# Mutating a nanobody against frataxin

The target was frataxin from Ordospora.

Target sequence: MKQETEGMVSKVLYHKLANNALEALSERLDDEFIDAEQDYKDGNLQVKIQDIGEYVFNKQPYTMQIWASSPVTGPRKFDINRDGWTDSRSGVSLQSYIDRELEQIKMKQKRTSNGQ

Starting nanobody, numbered sequentially along the chain: QVQLQESGGGLVAAGGSLRLSCAASGNFRSIRIMGWYRQAPGKERELVASIRAGGKTNYADSVKGRFTISRDNAKNTVYLAMASLKPEDTAVYYCAANDLLFPPYGGELDEDYAYWGQGTQVTVSS

Backbone model:
Amino acid sequence: MKQETEGMVSKVLYHKLANNALEALSERLDDEFIDAEQDYKDGNLQVKIQDIGEYVFNKQPYTMQIWASSPVTGPRKFDINRDGWTDSRSGVSLQSYIDRELEQIKMKQKRTSNGQ
Amino acid sequence: QVQLQESGGGLVAAGGSLRLSCAASGNFRSIRIMGWYRQAPGKERELVASIRAGGKTNYADSVKGRFTISRDNAKNTVYLAMASLKPEDTAVYYCAANDLLFPPYGGELDEDYAYWGQGTQVTVSS
């Protein structure tokens, strides 16, 4: 069967890039949600956002991926390549994904706040 | 597009101090990483220090304990407080930044930075 590691990142580089990505996600979500409860341990980042739910981002070294679980849009898998982290199915970047997630949360919060 | 403007460079005696500033302006969403690089004559440009939006710092071994990087997120400004300056710190100091959430090497390499300032000269006299 095929090996996709030729011209791809090594396992050592994967771990460095994945750790950096989880740290960046933690920072971004902390900036956006002052009351969010975070737990980051052993390649697993959990972020509980009041009235929204829990995000989980975890490393998957065997497939060299980051797996995301969104309380809004469900699960996603991101591959690492020379151009960064991209959704395995759609090719959407991890940065675009998180931007869209935050936009949807803002819309959900506005509907709840309006009390209709 | 991001513009970076350094200030605070100059001539200082060995053992002295300087504080560099760099303000980011222009069209950006969020500056996620800022840093300082330096280049001495005849040498390659090297990382001095970097700082992420969340406050995590990274320092070159040669400046640990003497230099402090900090940032003011509201002003999109990064600072480098330089103490106990040595003649070997003489260089052009460049501000660097990126609004990319996932810099490829965590702020350690040139590839992590999309925007660069023009540089400010620091000269440390014996």

All structures and binding changes here were computed from predicted interfaces, and none was measured.

## R52→F, D99→E and Y105→L

The nanobody's R52, in CDR2, formed salt bridges with target E23 and E27 and hydrogen-bonded to the backbone of N20. In CDR3, D99 and Y105 made no lasting contact.

The calculation disfavored this mutant, so the starting design remained the baseline. No reliable binding pose emerged. Phenylalanine cannot pair with glutamates as arginine does, a plausible cause, though the mutations were not separated.

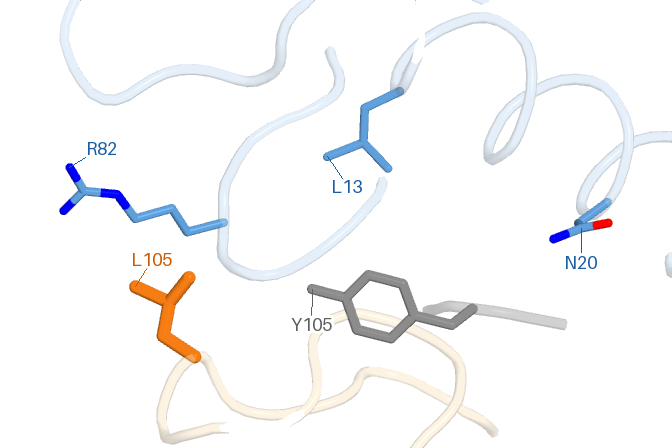
Y105→L overlaid on the baseline pose, with the old side chain gray, the new one orange and target L13, N20 and R82 blue. Throughout, dashed lines are the polar contacts of just the one model drawn; the description keeps to bonds found in a majority of the models.

## D99→E and P104→V

Both mutations fell in CDR3, where D99 had no steady partner and P104 grazed target L17.

The modelled interaction got weaker, leaving the pose uncertain and the baseline unchanged. Lost contacts hardly explain this, although proline's rigid ring may have helped shape the loop.

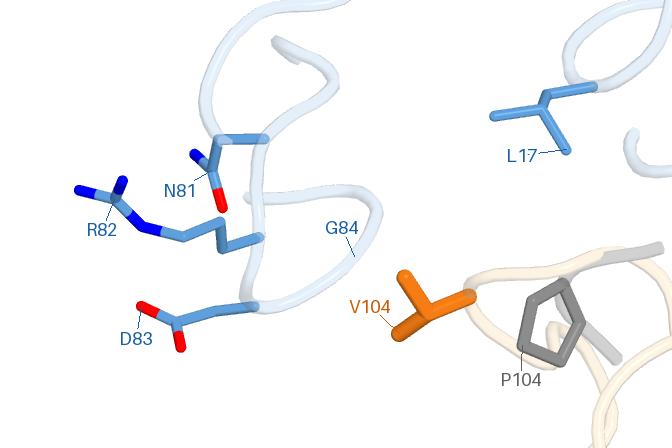
P104→V with target L17, N81, R82 and D83.

## R32→P, R52→H and L101→T

R32 in CDR1 formed a salt bridge with target D31, and R52 paired with target E23 and E27. L101 in CDR3 rested against target A24 and R28, its backbone hydrogen-bonded to Q95.

These mutations were predicted to weaken binding and were dropped. The nanobody could not be placed confidently, perhaps because two positive charges facing an acidic helix had disappeared along with a hydrophobic contact.

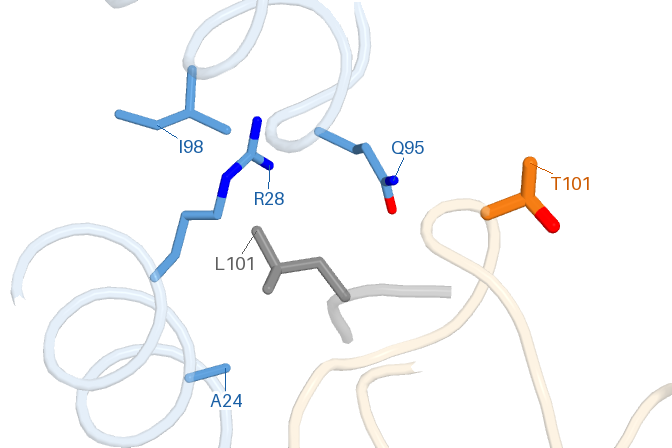
L101→T overlaid on the baseline pose, with target A24, R28, Q95 and I98.

## A53→M, K56→Y and G106→A

In CDR2, A53 brushed target E27 and K56 formed a salt bridge with target E23. G106 in CDR3 just reached target N20.

The modelled interaction got stronger, and this mutant became the baseline. Y56 lay against target E23 and Y40, A106 met target L17 and N20, and M53 skimmed target E27 and D31. R52's hydrogen bond shifted from the backbone of target N20 to its side chain, while L101 lost its bond to target Q95. Broader packing may have outweighed the lost polar contacts, but no single mutation can take the credit.

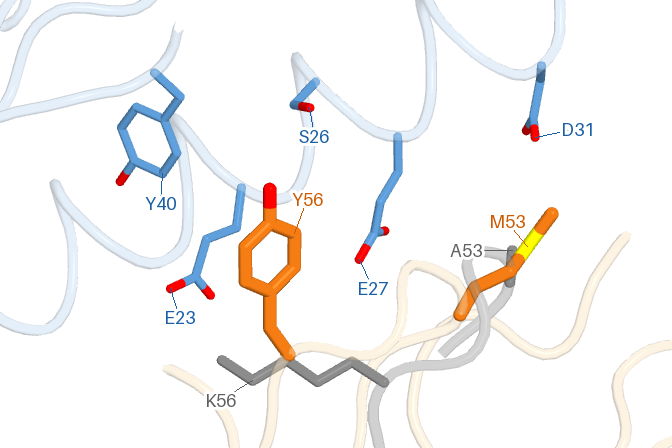
K56→Y and A53→M with target E23, S26, E27, D31 and Y40.

## R32→Y, E108→D and L109→F

R32 paired with target D31, close to the like charge of target R28. In CDR3, E108 formed a salt bridge with target K16, while L109 had no consistent contact.

The calculation strongly disfavored the mutant, and the baseline stood. With no trustworthy pose, the cause is a guess: tyrosine removed the charge facing D31, and the shorter aspartate may have struggled to reach K16.

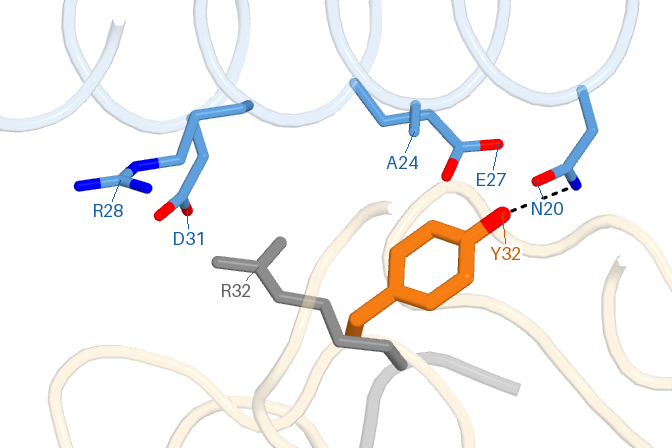
R32→Y with target E27, R28 and D31.

## G54→F and Y105→H

The backbone of G54 in CDR2 hydrogen-bonded to target E27, and Y105 lightly touched target L17.

Predicted binding weakened sharply, and neither mutation was kept. The complex had no well-defined arrangement. A bulky ring where the backbone approached the helix so closely may have crowded CDR2, though the histidine could also have contributed.

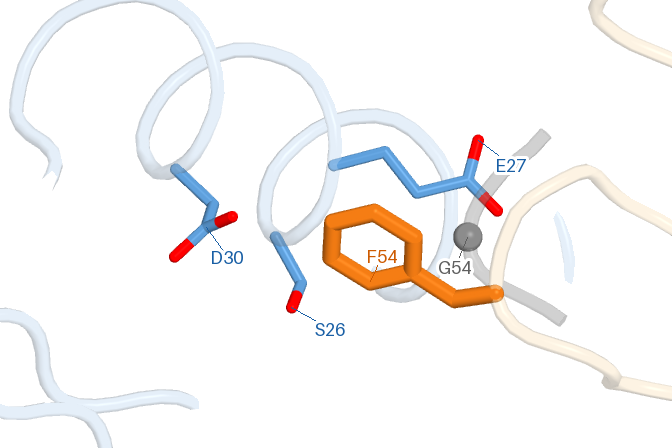
G54→F with target S26, E27 and D30.

## D99→E and E108→Y

D99 still lacked a steady partner, whereas E108 lay against target K16 and paired with its charge.

This mutant was favored by the calculation and became the baseline. Y108 packed against target M1 and K16, while E99 made no lasting contact. An aromatic ring can lie along lysine's hydrocarbon stem, which may have more than repaid the lost salt bridge. The contacts point to Y108, but D99→E, previously part of two disfavored mutants, was never tested alone.

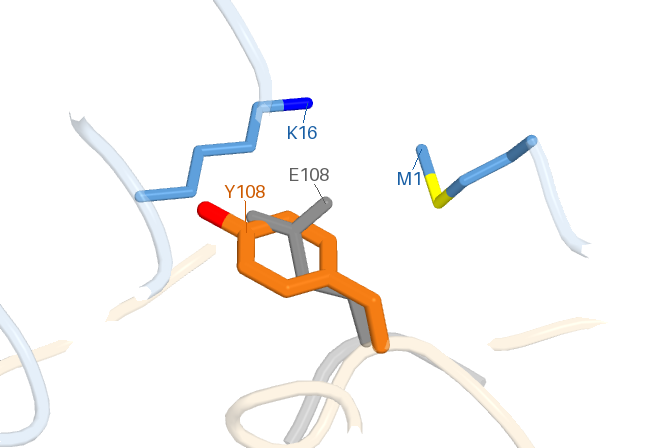
E108→Y with target M1 and K16.

## R52→I, F102→H and Y108→L

R52 hydrogen-bonded to target N20, leaned on A24 and paired with E27. F102 in CDR3 nestled among target A21, A24, L25, L94 and Q95, and Y108 touched target M1 and K16.

The modelled interaction got much weaker, so the baseline stayed. No dependable pose was found. Isoleucine cannot supply arginine's polar bonds, and histidine probably suited the largely hydrophobic patch less well than phenylalanine.

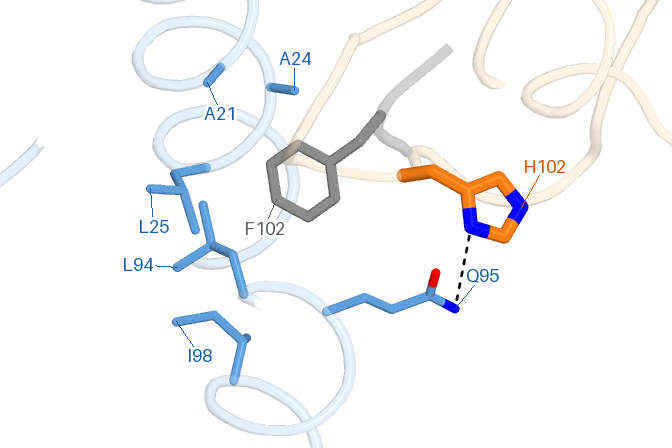
F102→H with target A21, A24, L25, L94 and Q95.

## Y56→H, F102→I and A106→Q

Y56 rested on target E23, F102 occupied the patch around target L25 and L94, and A106 sat against target L17 and N20.

This combination was predicted to weaken binding greatly and was discarded. Its placement was unresolved. Isoleucine is hydrophobic but lacks a flat ring, so shape may matter at 102. Glutamine may also have been too large at 106.

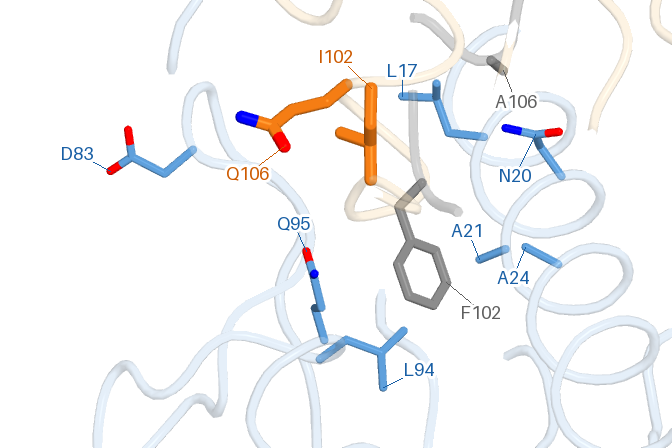
F102→I and A106→Q with target L17, N20, A21, A24, L94 and Q95.

## P104→Y and L109→P

In CDR3, P104 made glancing contact with target L17, and L109 by now lay against target K2.

The mutant was heavily disfavored by the calculation, and the baseline held. There was no convincing pose to inspect. Removing one proline and adding another changes where a backbone can bend, which may have distorted the loop carrying F102.

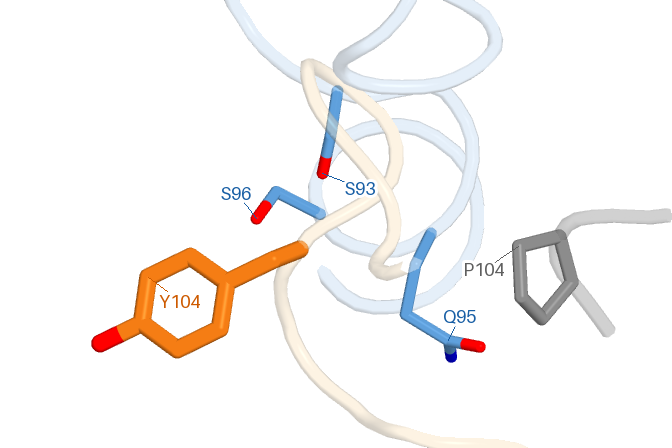
P104→Y overlaid on the baseline pose, with target S93, Q95 and S96.

## L101→T, Y105→R and Y108→V

L101 packed against target A24 and R28, Y105 brushed target L17, and Y108 contacted target M1 and K16.

Computed binding became far weaker, and these mutations were left behind. The binding geometry was uncertain. Short, branched side chains at 101 and 108 may have given up packing, while arginine introduced a charge near a hydrophobic residue.

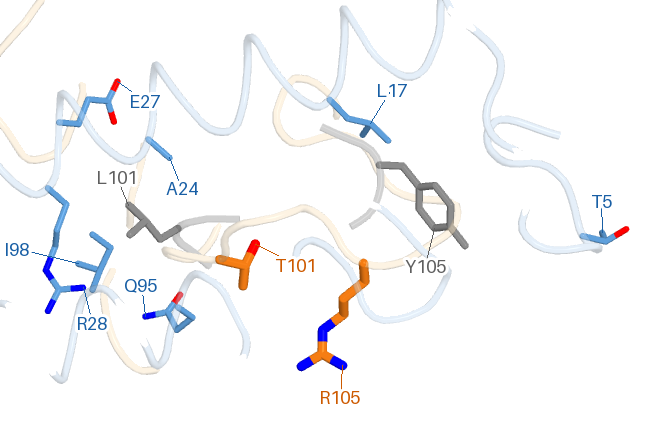
L101→T and Y105→R with target L17, A24, R28, Q95 and I98.

## L101→I, F102→H and Y105→F

L101 and F102 shared target A24, with the leucine also reaching target R28 and the phenylalanine covering the hydrophobic patch. Y105 grazed target L17.

The calculation strongly disfavored this set, leaving the baseline intact. No clear pose resulted. F102→H, the least conservative mutation, was the natural suspect, although isoleucine's different branching could also have disturbed the fit.

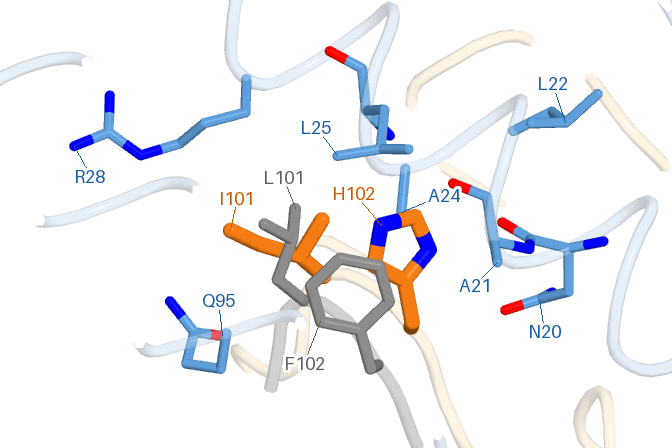
F102→H and L101→I overlaid on the baseline pose, with target A21, A24, L25, R28 and Q95.

## L101→V, Y105→T and L109→M

In the baseline, L101 met target A24 and R28, Y105 skimmed target L17, and L109 touched target K2.

The modelled interaction weakened substantially, and the mutant was dropped. It had no settled pose despite retaining F102. Every replacement of L101 or Y105 had come in a disfavored mutant, suggesting roles in packing or loop shape, though neither was changed alone.

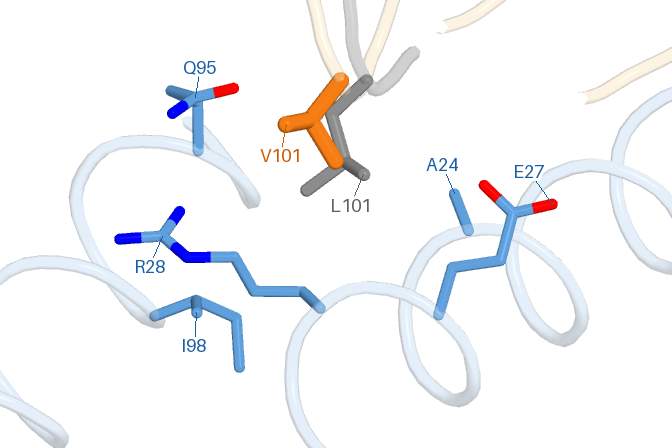
L101→V with target A24, E27, R28, Q95 and I98.

## I33→T, G54→A and A106→G

I33 in CDR1 had no steady contact. G54 hydrogen-bonded through its backbone to target E27, and A106 packed against target L17 and N20.

These mutations were predicted to strengthen binding and entered the baseline. A54 kept the backbone bond and added packing against E27, while the restored G106 made a backbone hydrogen bond to N20. M53 also settled against target E27, and Y56 against target S26. Position 54 apparently had room for a methyl group, if perhaps not a ring. T33 found no regular partner, and each mutation's share remains unknown.

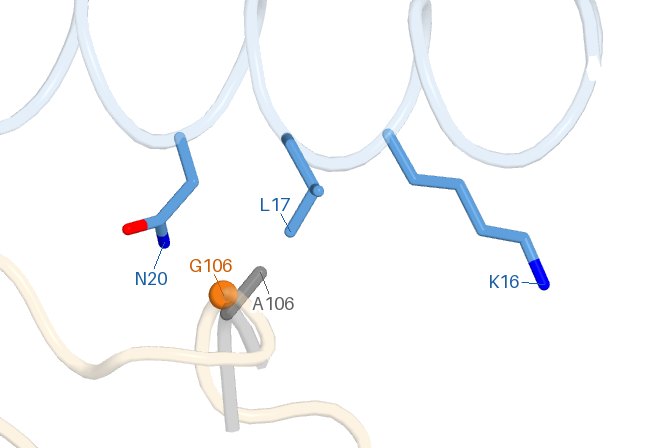
A106→G with target K16, L17 and N20.

## M53→A, L100→N and Y108→E

M53 engaged target E27 through packing and a backbone hydrogen bond. L100 in CDR3 had no stable contact, and Y108 lay on target K16.

The mutant was strongly disfavored by the calculation and was not retained. It could not be positioned reliably. Returning 53 and 108 to their starting residues probably cost packing, and asparagine at 100 may have unsettled the loop.

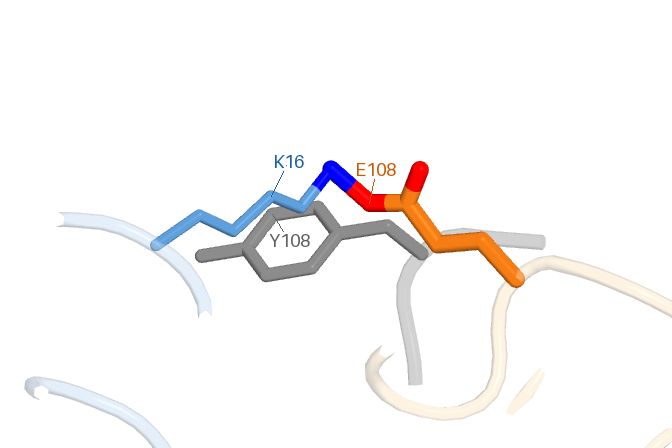
Y108→E with target K16.

## R32→K, R52→K and P104→V

R32 formed salt bridges with target E27 and D31. R52 paired with target E27, hydrogen-bonded to N20 and lay across E23 and A24. P104 just reached target L17.

Predicted binding was much weaker, so the baseline remained. The pose was doubtful even though both charges were preserved. Arginine's flat, multiply hydrogen-bonding tip may matter, but P104→V had appeared in another disfavored mutant and could equally have been responsible.

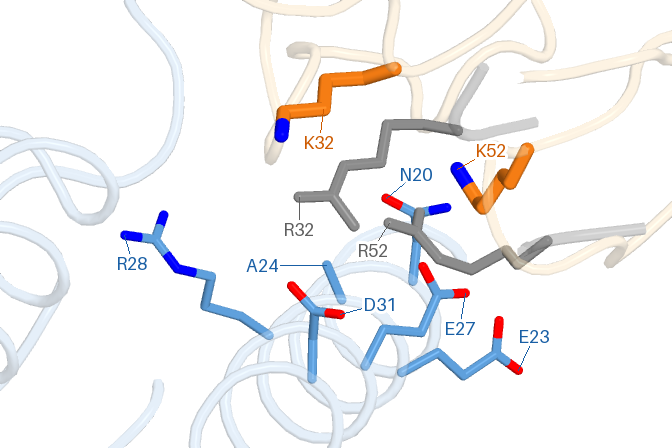
R52→K and R32→K with target N20, E23, E27 and D31.

## The final design

The best design came from the I33→T, G54→A and A106→G mutant. Relative to the start it carried I33→T, A53→M, G54→A, K56→Y, D99→E and E108→Y. The calculation favored it over the start by a wide margin, and its interface was confidently predicted.

Final sequence: QVQLQESGGGLVAAGGSLRLSCAASGNFRSIRTMGWYRQAPGKERELVASIRMAGYTNYADSVKGRFTISRDNAKNTVYLAMASLKPEDTAVYYCAANELLFPPYGGYLDEDYAYWGQGTQVTVSS

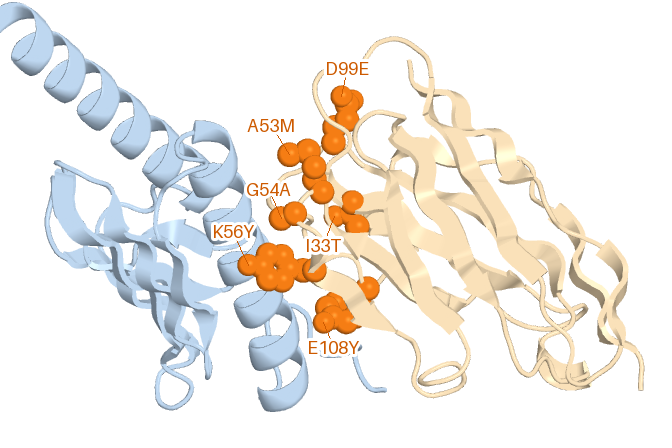
The final complex, with the target pale blue, the nanobody pale orange and side chains that differ from the start as orange spheres.

## What this target wants from a binder

The predictions favored hydrophobic CDR3 anchors: F102 on the patch formed by target A21, A24, L25, L94 and Q95, and L101 against target A24, E27 and R28. They also favored arginines at binder positions 32 and 52, facing the acidic stretch of target E23, E27 and D31.

Around that core, favored designs traded salt bridges for tyrosine packing, with Y56 against target E23, S26 and Y40, and Y108 against target K16. They placed M53 beside target E27 and kept glycine or alanine at 54 and 106, close to the helix.

The predictions argued against replacing the arginines or hydrophobic anchors, putting large residues at 54 or 106, and disturbing the binder's P104, Y105 or L109. Every mutant combined several changes, so these preferences for individual positions remain inferences.